Editing a nanobody against a Psychromonas peroxiredoxin family protein

The target is a peroxiredoxin family protein from Psychromonas, or possibly one domain of it. The site is mostly helical, with adjoining loops and a short piece of strand.

Target sequence: MMIKYINADHLQDLMEAKKTCILNIVAAWCTDCTEQAKNVHSFAHSFTEKGISVFQINVQDEKNLFISPLHQQLTCLFGGHGFPRTILIKQGKIVDADNIEVISKKQLAQLADKFKKQLNLD

Starting nanobody: EVQLVESGGGLVQAGGSLRLSCVASGIDIKRYAFAWYRQPPGNERDWVATIFASATQYADSVKGRFTVSRDNAKNTLYLQMNSLEPEDTATYYCWDVVREIWGQGTLVTVSS

Predicted starting complex, target first:
């Protein structure tokens, strides 16, 4: 099962509803994003049992060309350049956006442990 | 018809505060990403702040001094400016990111 892509309106609705979720910001041209996609399903599985969804937003179809000014602003809001970028949103707030190029199954498993600690320590 | 109208600019002494308003009509301020930009005299427009849902981002030069917010009931975007410096002198614009619409601007002059 592939990770669900969402648009900016859906992201806004999630954040305004104070939802907790994981957001992966990707670019369609990005080979690291394609490689991560092979491993991200198992990463998402352990969060599904906790009711935490993993979503993706594509911000560029072509290298260095944002789909729209909104996609550019979202990229900046969530930490800037660097794809894929994996973000923890807790109760509608960005709490960890410094996870760039976390690609391999091992790296994603370590990130999952990190996020679970951040969610359990509150 | 979509319009953004800024107000609240004026002359203020260094160290003072101002709150700028951007009233939107024909568009729901809640549903869109909005930004503040400023244009110092004789210069290009510089990004100041962006708001999307609960997320905000600020230019380094204003971080900690400026706060962007919105009041959905009044359909109004705000920029609270504290600890103003002469370098903050500029015409301030609000910008609808999605529709790419600018307001007319409001002048802020900070005297030393």
């Amino acid at each position: 099962m592939m990770i669900k892509y969402i648009n900016a309106d859906h992201l806004q609705d999630l954040m305004e509803a104070k939802k907790t979720c994981i957001l992966n910001i990707v670019a369609a041209w990005c080979t690291d994003c394609t490689e991560q996609a092979k491993n991200v399903h198992s990463f998402a599985h352990s969060f599904t049992e906790k009711g935490i969804s993993v979503f993706q937003i594509n911000v560029q179809d072509e290298k260095n060309l944002f789909i729209s000014p909104l996609h550019q602003q979202l990229t900046c809001l969530f930490g800037g350049h660097g794809f894929p970028r994996t973000i923890l949103i807790k109760q509608g707030k960005i709490v960890d956006a410094d996870n760039i190029e976390v690609i391999s199954k091992k790296q994603l498993a370590q990130l999952a442990d990190k996020f679970k600690k951040q969610l359990n320590l509150d | 018809e979509v319009q953004l109208v800024e107000s609240g600019g004026g002359l203020v002494q260094a160290g003072g505060s101002l709150r700028l308003s951007c009233v939107a009509s024909g568009i729901d301020i809640k549903r869109y990403a909005f930004a503040w930009y400023r244009q110092p005299p004789g210069n290009e427009r510089d990004w100041v702040a962006t708001i999307f849902a609960s997320a905000t981002q600020y230019a380094d030069s204003v971080k900690g001094r400026f706060t962007v917010s919105r009041d959905n009931a009044k359909n109004t975007l705000y920029l609270q400016m504290n600890s103003l410096e002469p370098e903050d002198t500029a015409t301030y614009y609000c910008w609808d990111v999605v529709r790419e619409i600018w307001g007319q601007g409001t002048l802020v002059t900070v005297s030393s």

Numbering runs sequentially along each chain, without an antibody scheme. Every structure and binding effect here is predicted from modelled complexes, and none is measured.

One helical stretch of the target presents D9, Q12, D13, M15 and E16, and another presents P69, L70, Q73, L74, C76, L77 and F78. K18, G92, K93 and I94 lie alongside. Initially, the binder's CDR1 reaches D9, Q12 and D13, its CDR2 lies across M15 and L77, and its CDR3 covers P69 and L70. Edits are always to the binder, and each variant is compared with the working design, the best so far.

Where R31N, F52L, A53Q and V97A are made, predicted affinity drops sharply. Before the edits, binder R31 in CDR1 forms salt bridges with target D9 and D13. In CDR2, binder F52 and A53 rest against target Q12 and M15, and in CDR3, binder V97 covers target P69, L70 and Q73. The variant has no reliable pose, so I cannot trace the loss to one edit.

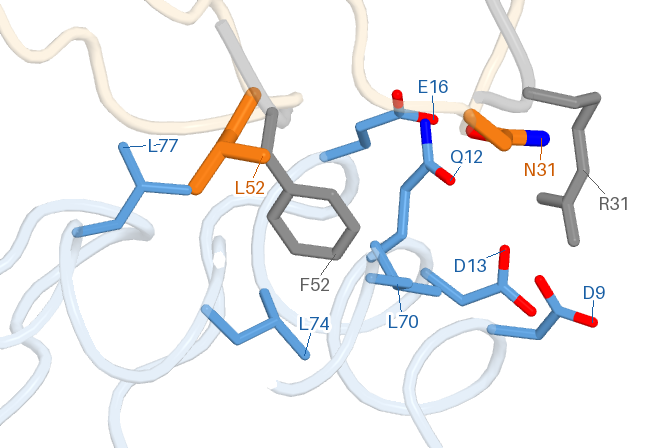
F52L and R31N overlaid on the earlier pose near target D9, Q12, D13 and L77, with old side chains gray, new ones orange and target residues blue. Each close-up shows one of several predicted models, with close polar atoms joined by dashes; only those that persist from model to model count as bonds in the text.

The Q57K variant's predicted grip on the target is tighter than before. Binder Q57 in CDR2 lies against target L77, and the lysine keeps that contact while also reaching target C76. Its long hydrocarbon stem plausibly suits this nonpolar patch. Q57K enters the working design.

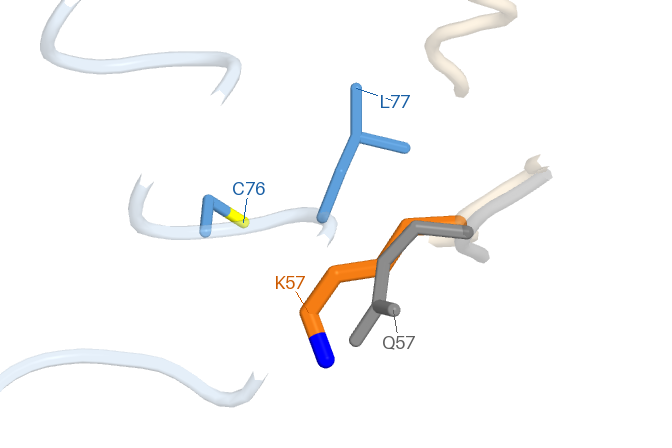
Q57K beside target C76 and L77.

Here's my read on A55N: probably no real difference in predicted affinity. In CDR2, the alanine only grazes target M15, L77 and I94. Asparagine settles against them and hydrogen bonds to the target backbone at G92 and I94. However, binder S54 trades its bond to target G92 for one to K93, and binder T50 leaves target L77, so gains and losses may cancel. The edit is set aside.

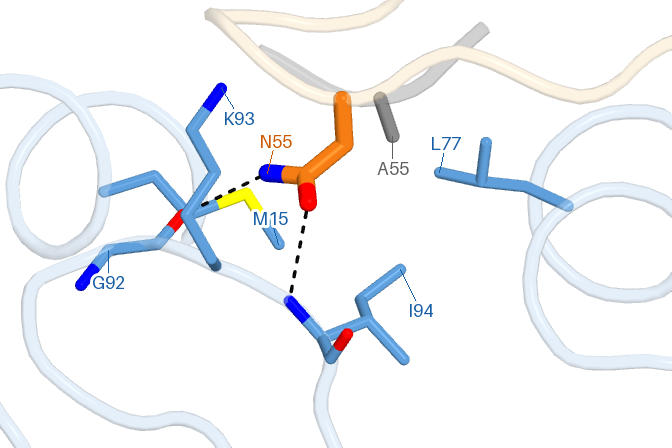
A55N with target M15, L77, G92, K93 and I94.

The K30R, R31G, T56A and V97L variant is predicted to bind far less strongly. Binder position 30 keeps its backbone hydrogen bond to target Q12, and position 56 stays marginal. Glycine at 31 gives up the salt bridges to target D9 and D13, while leucine at 97 loses target P69. Either loss could matter in this setting, but neither is isolated.

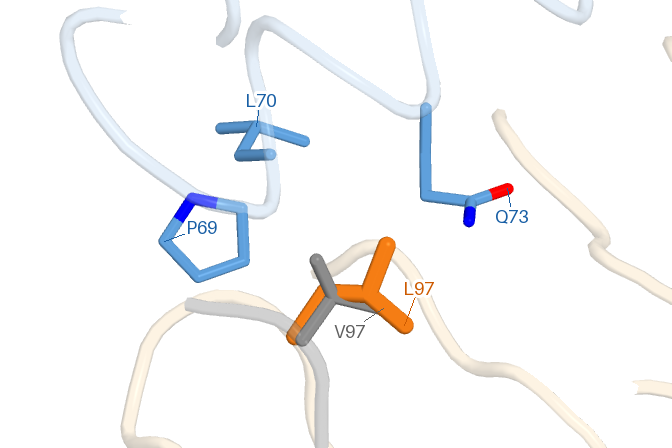
V97L near target P69, L70 and Q73.

The binder with Y32F, A53V, A55V and V97L is predicted to underperform the working design. Phenylalanine at 32 in CDR1 stays on target D9, and valine at 55 gains packing against target L77 and I94. But binder positions 52 and 53 both come off target M15, S54 loses its bond to target G92, and leucine at 97 again misses target P69. The bulkier CDR2 residues may unseat the loop.

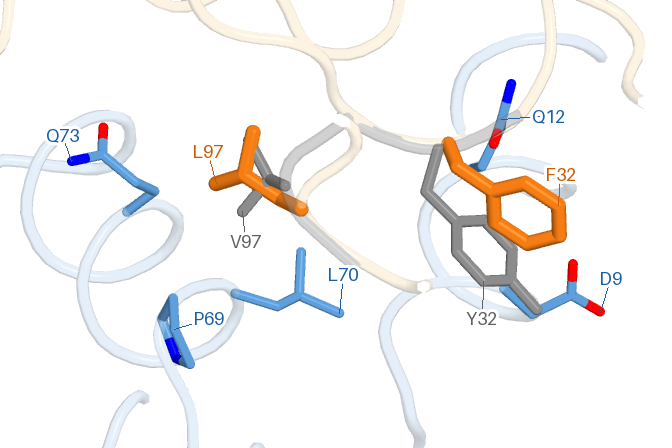
V97L and Y32F with target D9, Q12, P69, L70 and Q73.

With F52L installed alone, the binder is expected to prove far inferior. The phenylalanine spans both helical stretches, touching target A8, L11, Q12, M15, L74 and L77, and with leucine no dependable pose emerges. I infer that, with these neighbouring residues, the interface relies on the ring's broad nonpolar surface.

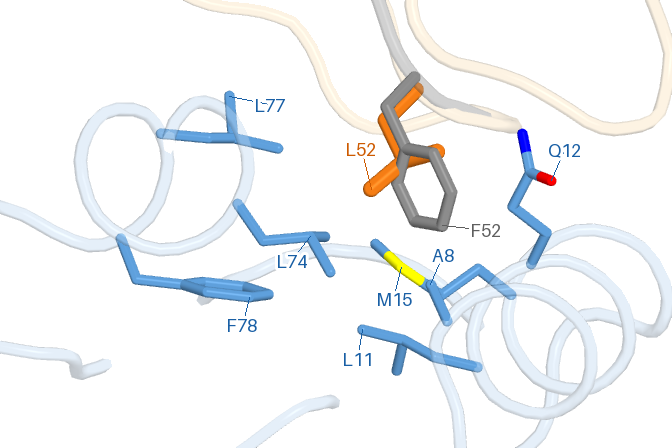
F52L among target A8, L11, Q12, M15, L74, L77 and F78.

Where R31H, F52L and A53H are made, predicted affinity falls steeply. Again the binder finds no convincing pose. Mostly neutral histidine is a doubtful substitute for arginine opposite target D9 and D13, and it is much larger than the alanine against target M15. Still, F52L alone is enough for such a loss in this design, so I learn little about the histidines.

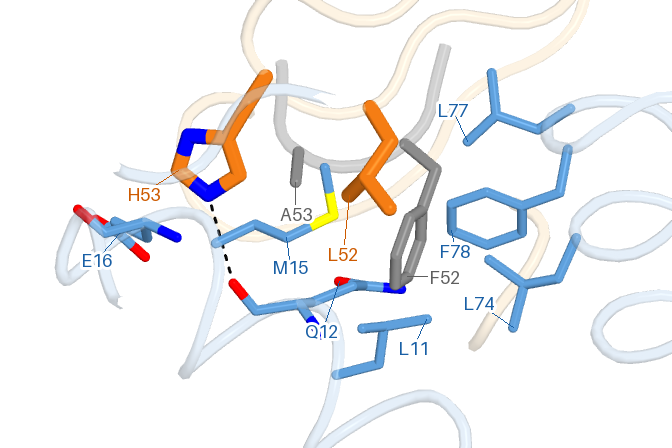
F52L and A53H near target Q12, M15, E16, L74 and L77.

The R31G, Y32K and S54D variant's modelled grip is tighter than before. CDR1 gives up its salt bridges to target D9 and D13 and its tyrosine packing on D9, and positions 31 and 32 now only brush the target. In CDR2, aspartate at 54 replaces the serine's hydrogen bond to target G92 with a salt bridge to target K18, despite the like charge of target E16 nearby. That pairing may drive the gain, though it is not tested alone. All three edits carry forward, and R31 is evidently dispensable in this combination.

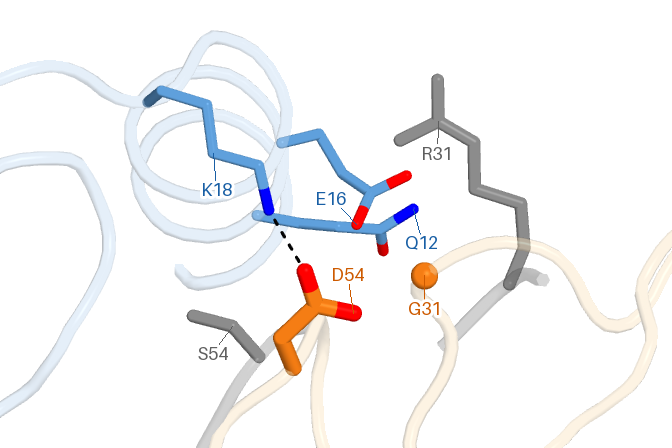
R31G and S54D near target Q12, E16 and K18, with the old binder overlaid on the new pose.

My read on K30R, F34Y, F52L and D54E: probably no real change in computed affinity. Glutamate at 54 keeps the salt bridge to target K18. Arginine at 30 lies against target E16, the backbone of binder A33 now bonds to target Q12, and position 34 makes no lasting contact. Leucine at 52 holds target Q12, M15 and L77 but loses L11 and L74. Its tolerance here suggests that the need for phenylalanine depends on the surrounding residues. None of these edits is kept.

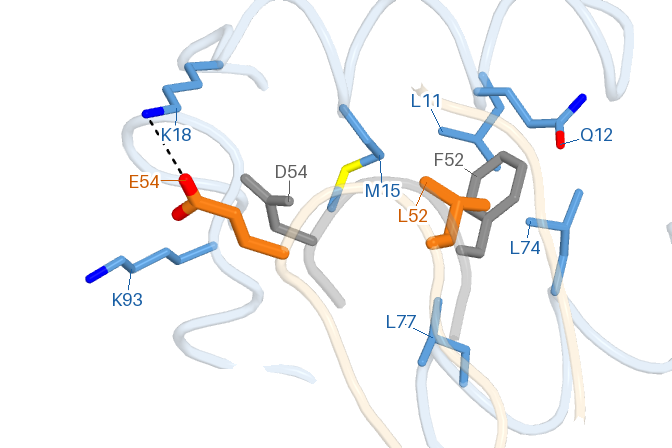
F52L and D54E with target Q12, M15, K18, L74 and L77.

The A33L, F52L, A55N and V97G variant is predicted to bind more strongly. In CDR1, alanine at 33 hardly reaches target L70, whereas leucine packs against target L70, Q73 and L74 and bonds through its backbone to Q12. It thus covers surface vacated by the smaller residues at 52 and 97, which suggests complementary repacking. Asparagine at 55 again bonds to the target backbone at G92 and I94, and the binder's framework R70 gains a salt bridge to target E16. All four edits are kept, with the credit shared.

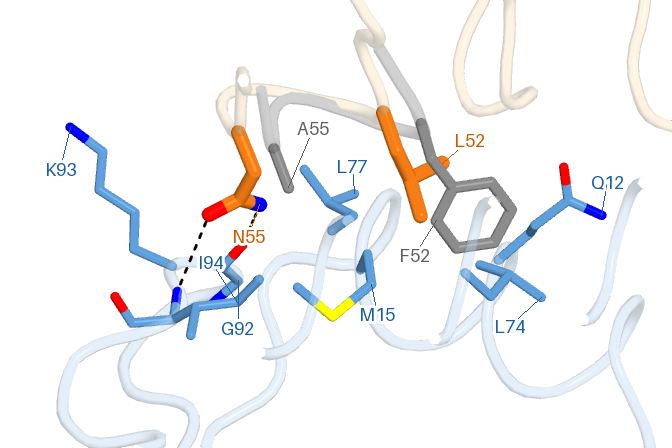
F52L and A55N with target M15, L77, G92 and I94.

The binder with K32G is predicted to fall short of the working design. The lysine only skims target Q12 and D13, so little direct contact is lost. Elsewhere, binder L33 comes off target Q73, N55 comes off target L77, and K30 loses a salt bridge to target E16, although other packing appears. Glycine next to binder G31 may leave CDR1 too flexible.

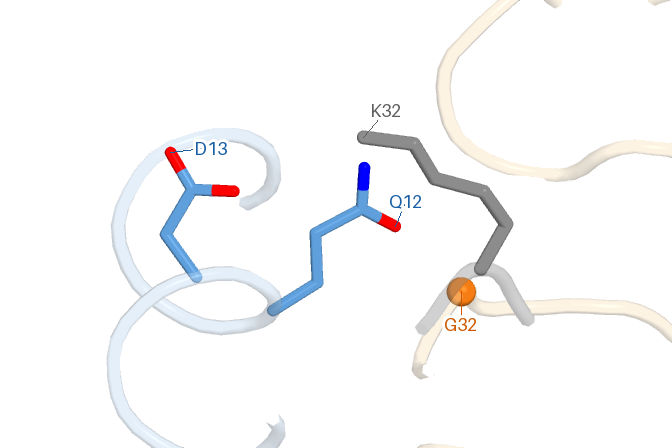
K32G near target Q12 and D13.

With K32Y installed, the binder is expected to prove about equivalent. Tyrosine only grazes target Q12. The salt bridge from binder K30 to target E16 disappears here too, so its loss is unlikely to explain the glycine result. Position 32 seems to benefit from having a side chain, whether charged or not. Lysine stays.

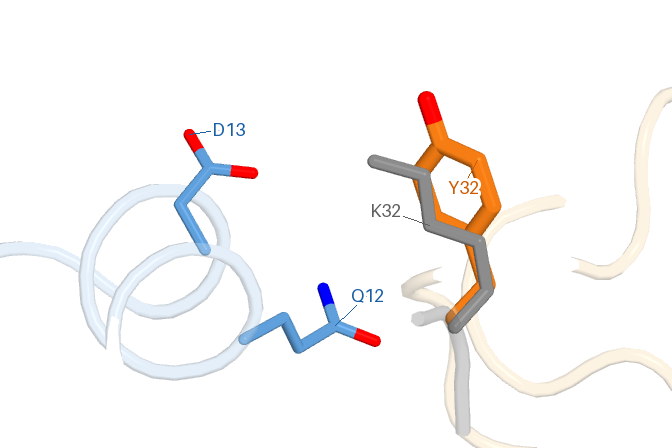
K32Y near target Q12 and D13.

Where K30V, Y58P, V98N and R99H are made, predicted affinity climbs. In CDR3, valine at 98 is only marginally in touch with target Q12 and L70, while asparagine hydrogen bonds to Q12, a natural partner for an amide. Valine at 30 keeps the packing against target E16 without the salt bridge. Positions 58 and 99 have no lasting target contact before or after. The new hydrogen bond is a plausible but unproven cause, and all four edits carry forward.

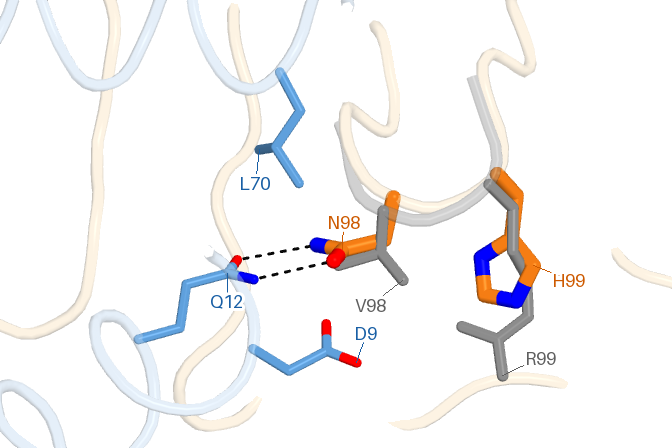
V98N and R99H with target D9, Q12 and L70.

The L33Q, L52D, G97D and N98S variant's predicted grip is much looser than before. No reliable pose remains. The edits replace the leucines lying on target L70, L74, M15 and L77 with polar residues, add a charge near target L70, and shorten the partner of target Q12. Burying polar groups on this nonpolar surface is probably costly, though I cannot separate the effects.

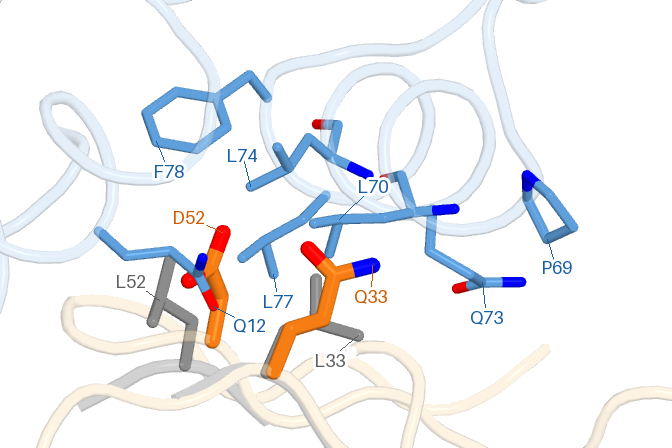
L33Q and L52D overlaid on the earlier pose near target Q12, L70, Q73, L74 and L77.

Here's my read on K32R, L33K and G97F: a large predicted loss in affinity. This variant also lacks a trustworthy pose. Arginine at 32 is a conservative change, but lysine at 33 would bring a charge against target L70 and L74, and phenylalanine at 97 could crowd the same area. Both remain inferences.

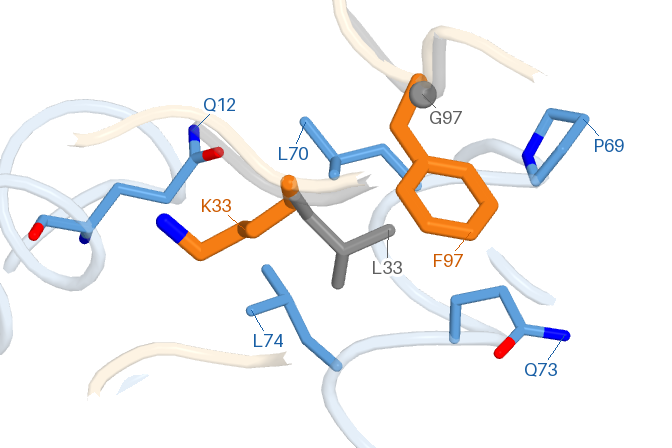
L33K and G97F overlaid on the earlier pose near target P69, L70, Q73 and L74.

The T56V variant is expected to bind about as strongly as the working design. Threonine and valine are similar in shape, and both only skim target L77 from CDR2, so the hydroxyl seems to matter little. Threonine stays.

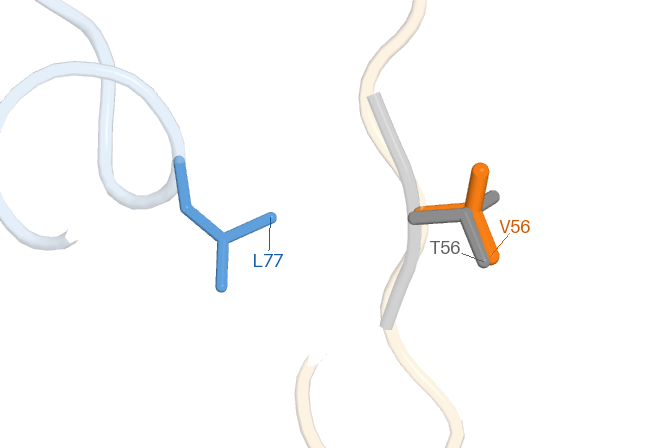
T56V beside target L77.

The best design overall is the one completed by K30V, Y58P, V98N and R99H. It is predicted to bind far better than the start, with a confidently modelled interface.

Final sequence: EVQLVESGGGLVQAGGSLRLSCVASGIDIVGKLFAWYRQPPGNERDWVATILADNTKPADSVKGRFTVSRDNAKNTLYLQMNSLEPEDTATYYCWDGNHEIWGQGTLVTVSS

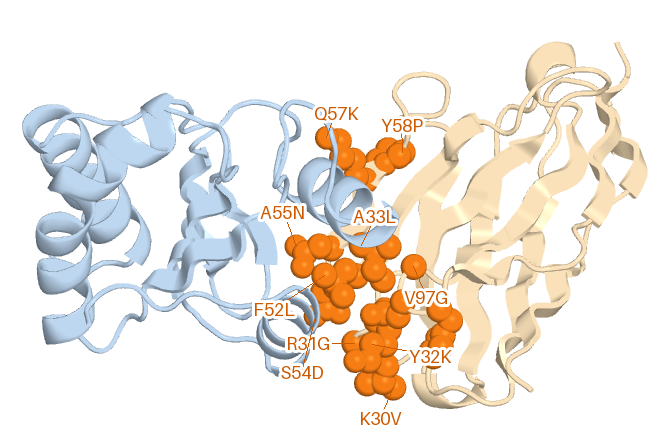
The final complex, with the target pale blue, the binder pale orange and side chains that differ from the start as orange spheres.

The predictions favor nonpolar cover for the target's M15, L70, L74 and L77, supplied by leucines at binder positions 33 and 52, with small residues at 53 and 97. Around this core they favor matched polar partners: an acid at 54 for target K18, asparagine at 55 for the target backbone at G92 and I94, lysine at 57 along target C76 and L77, and asparagine at 98 for target Q12. Of these, only lysine at 57 shows a predicted gain on its own. Unedited binder residues complete the modelled interface, with Y37, W47 and T50 bonding to target Q73, R70 pairing with target E16, and W95 and E100 resting on target P69.

The predictions disfavor glycine at 32, combinations that put polar or charged residues at 33 and 52, and shrinking F52 while its neighbours remain as they started. Salt bridges to target D9 and D13 appear optional when the rest of the interface compensates.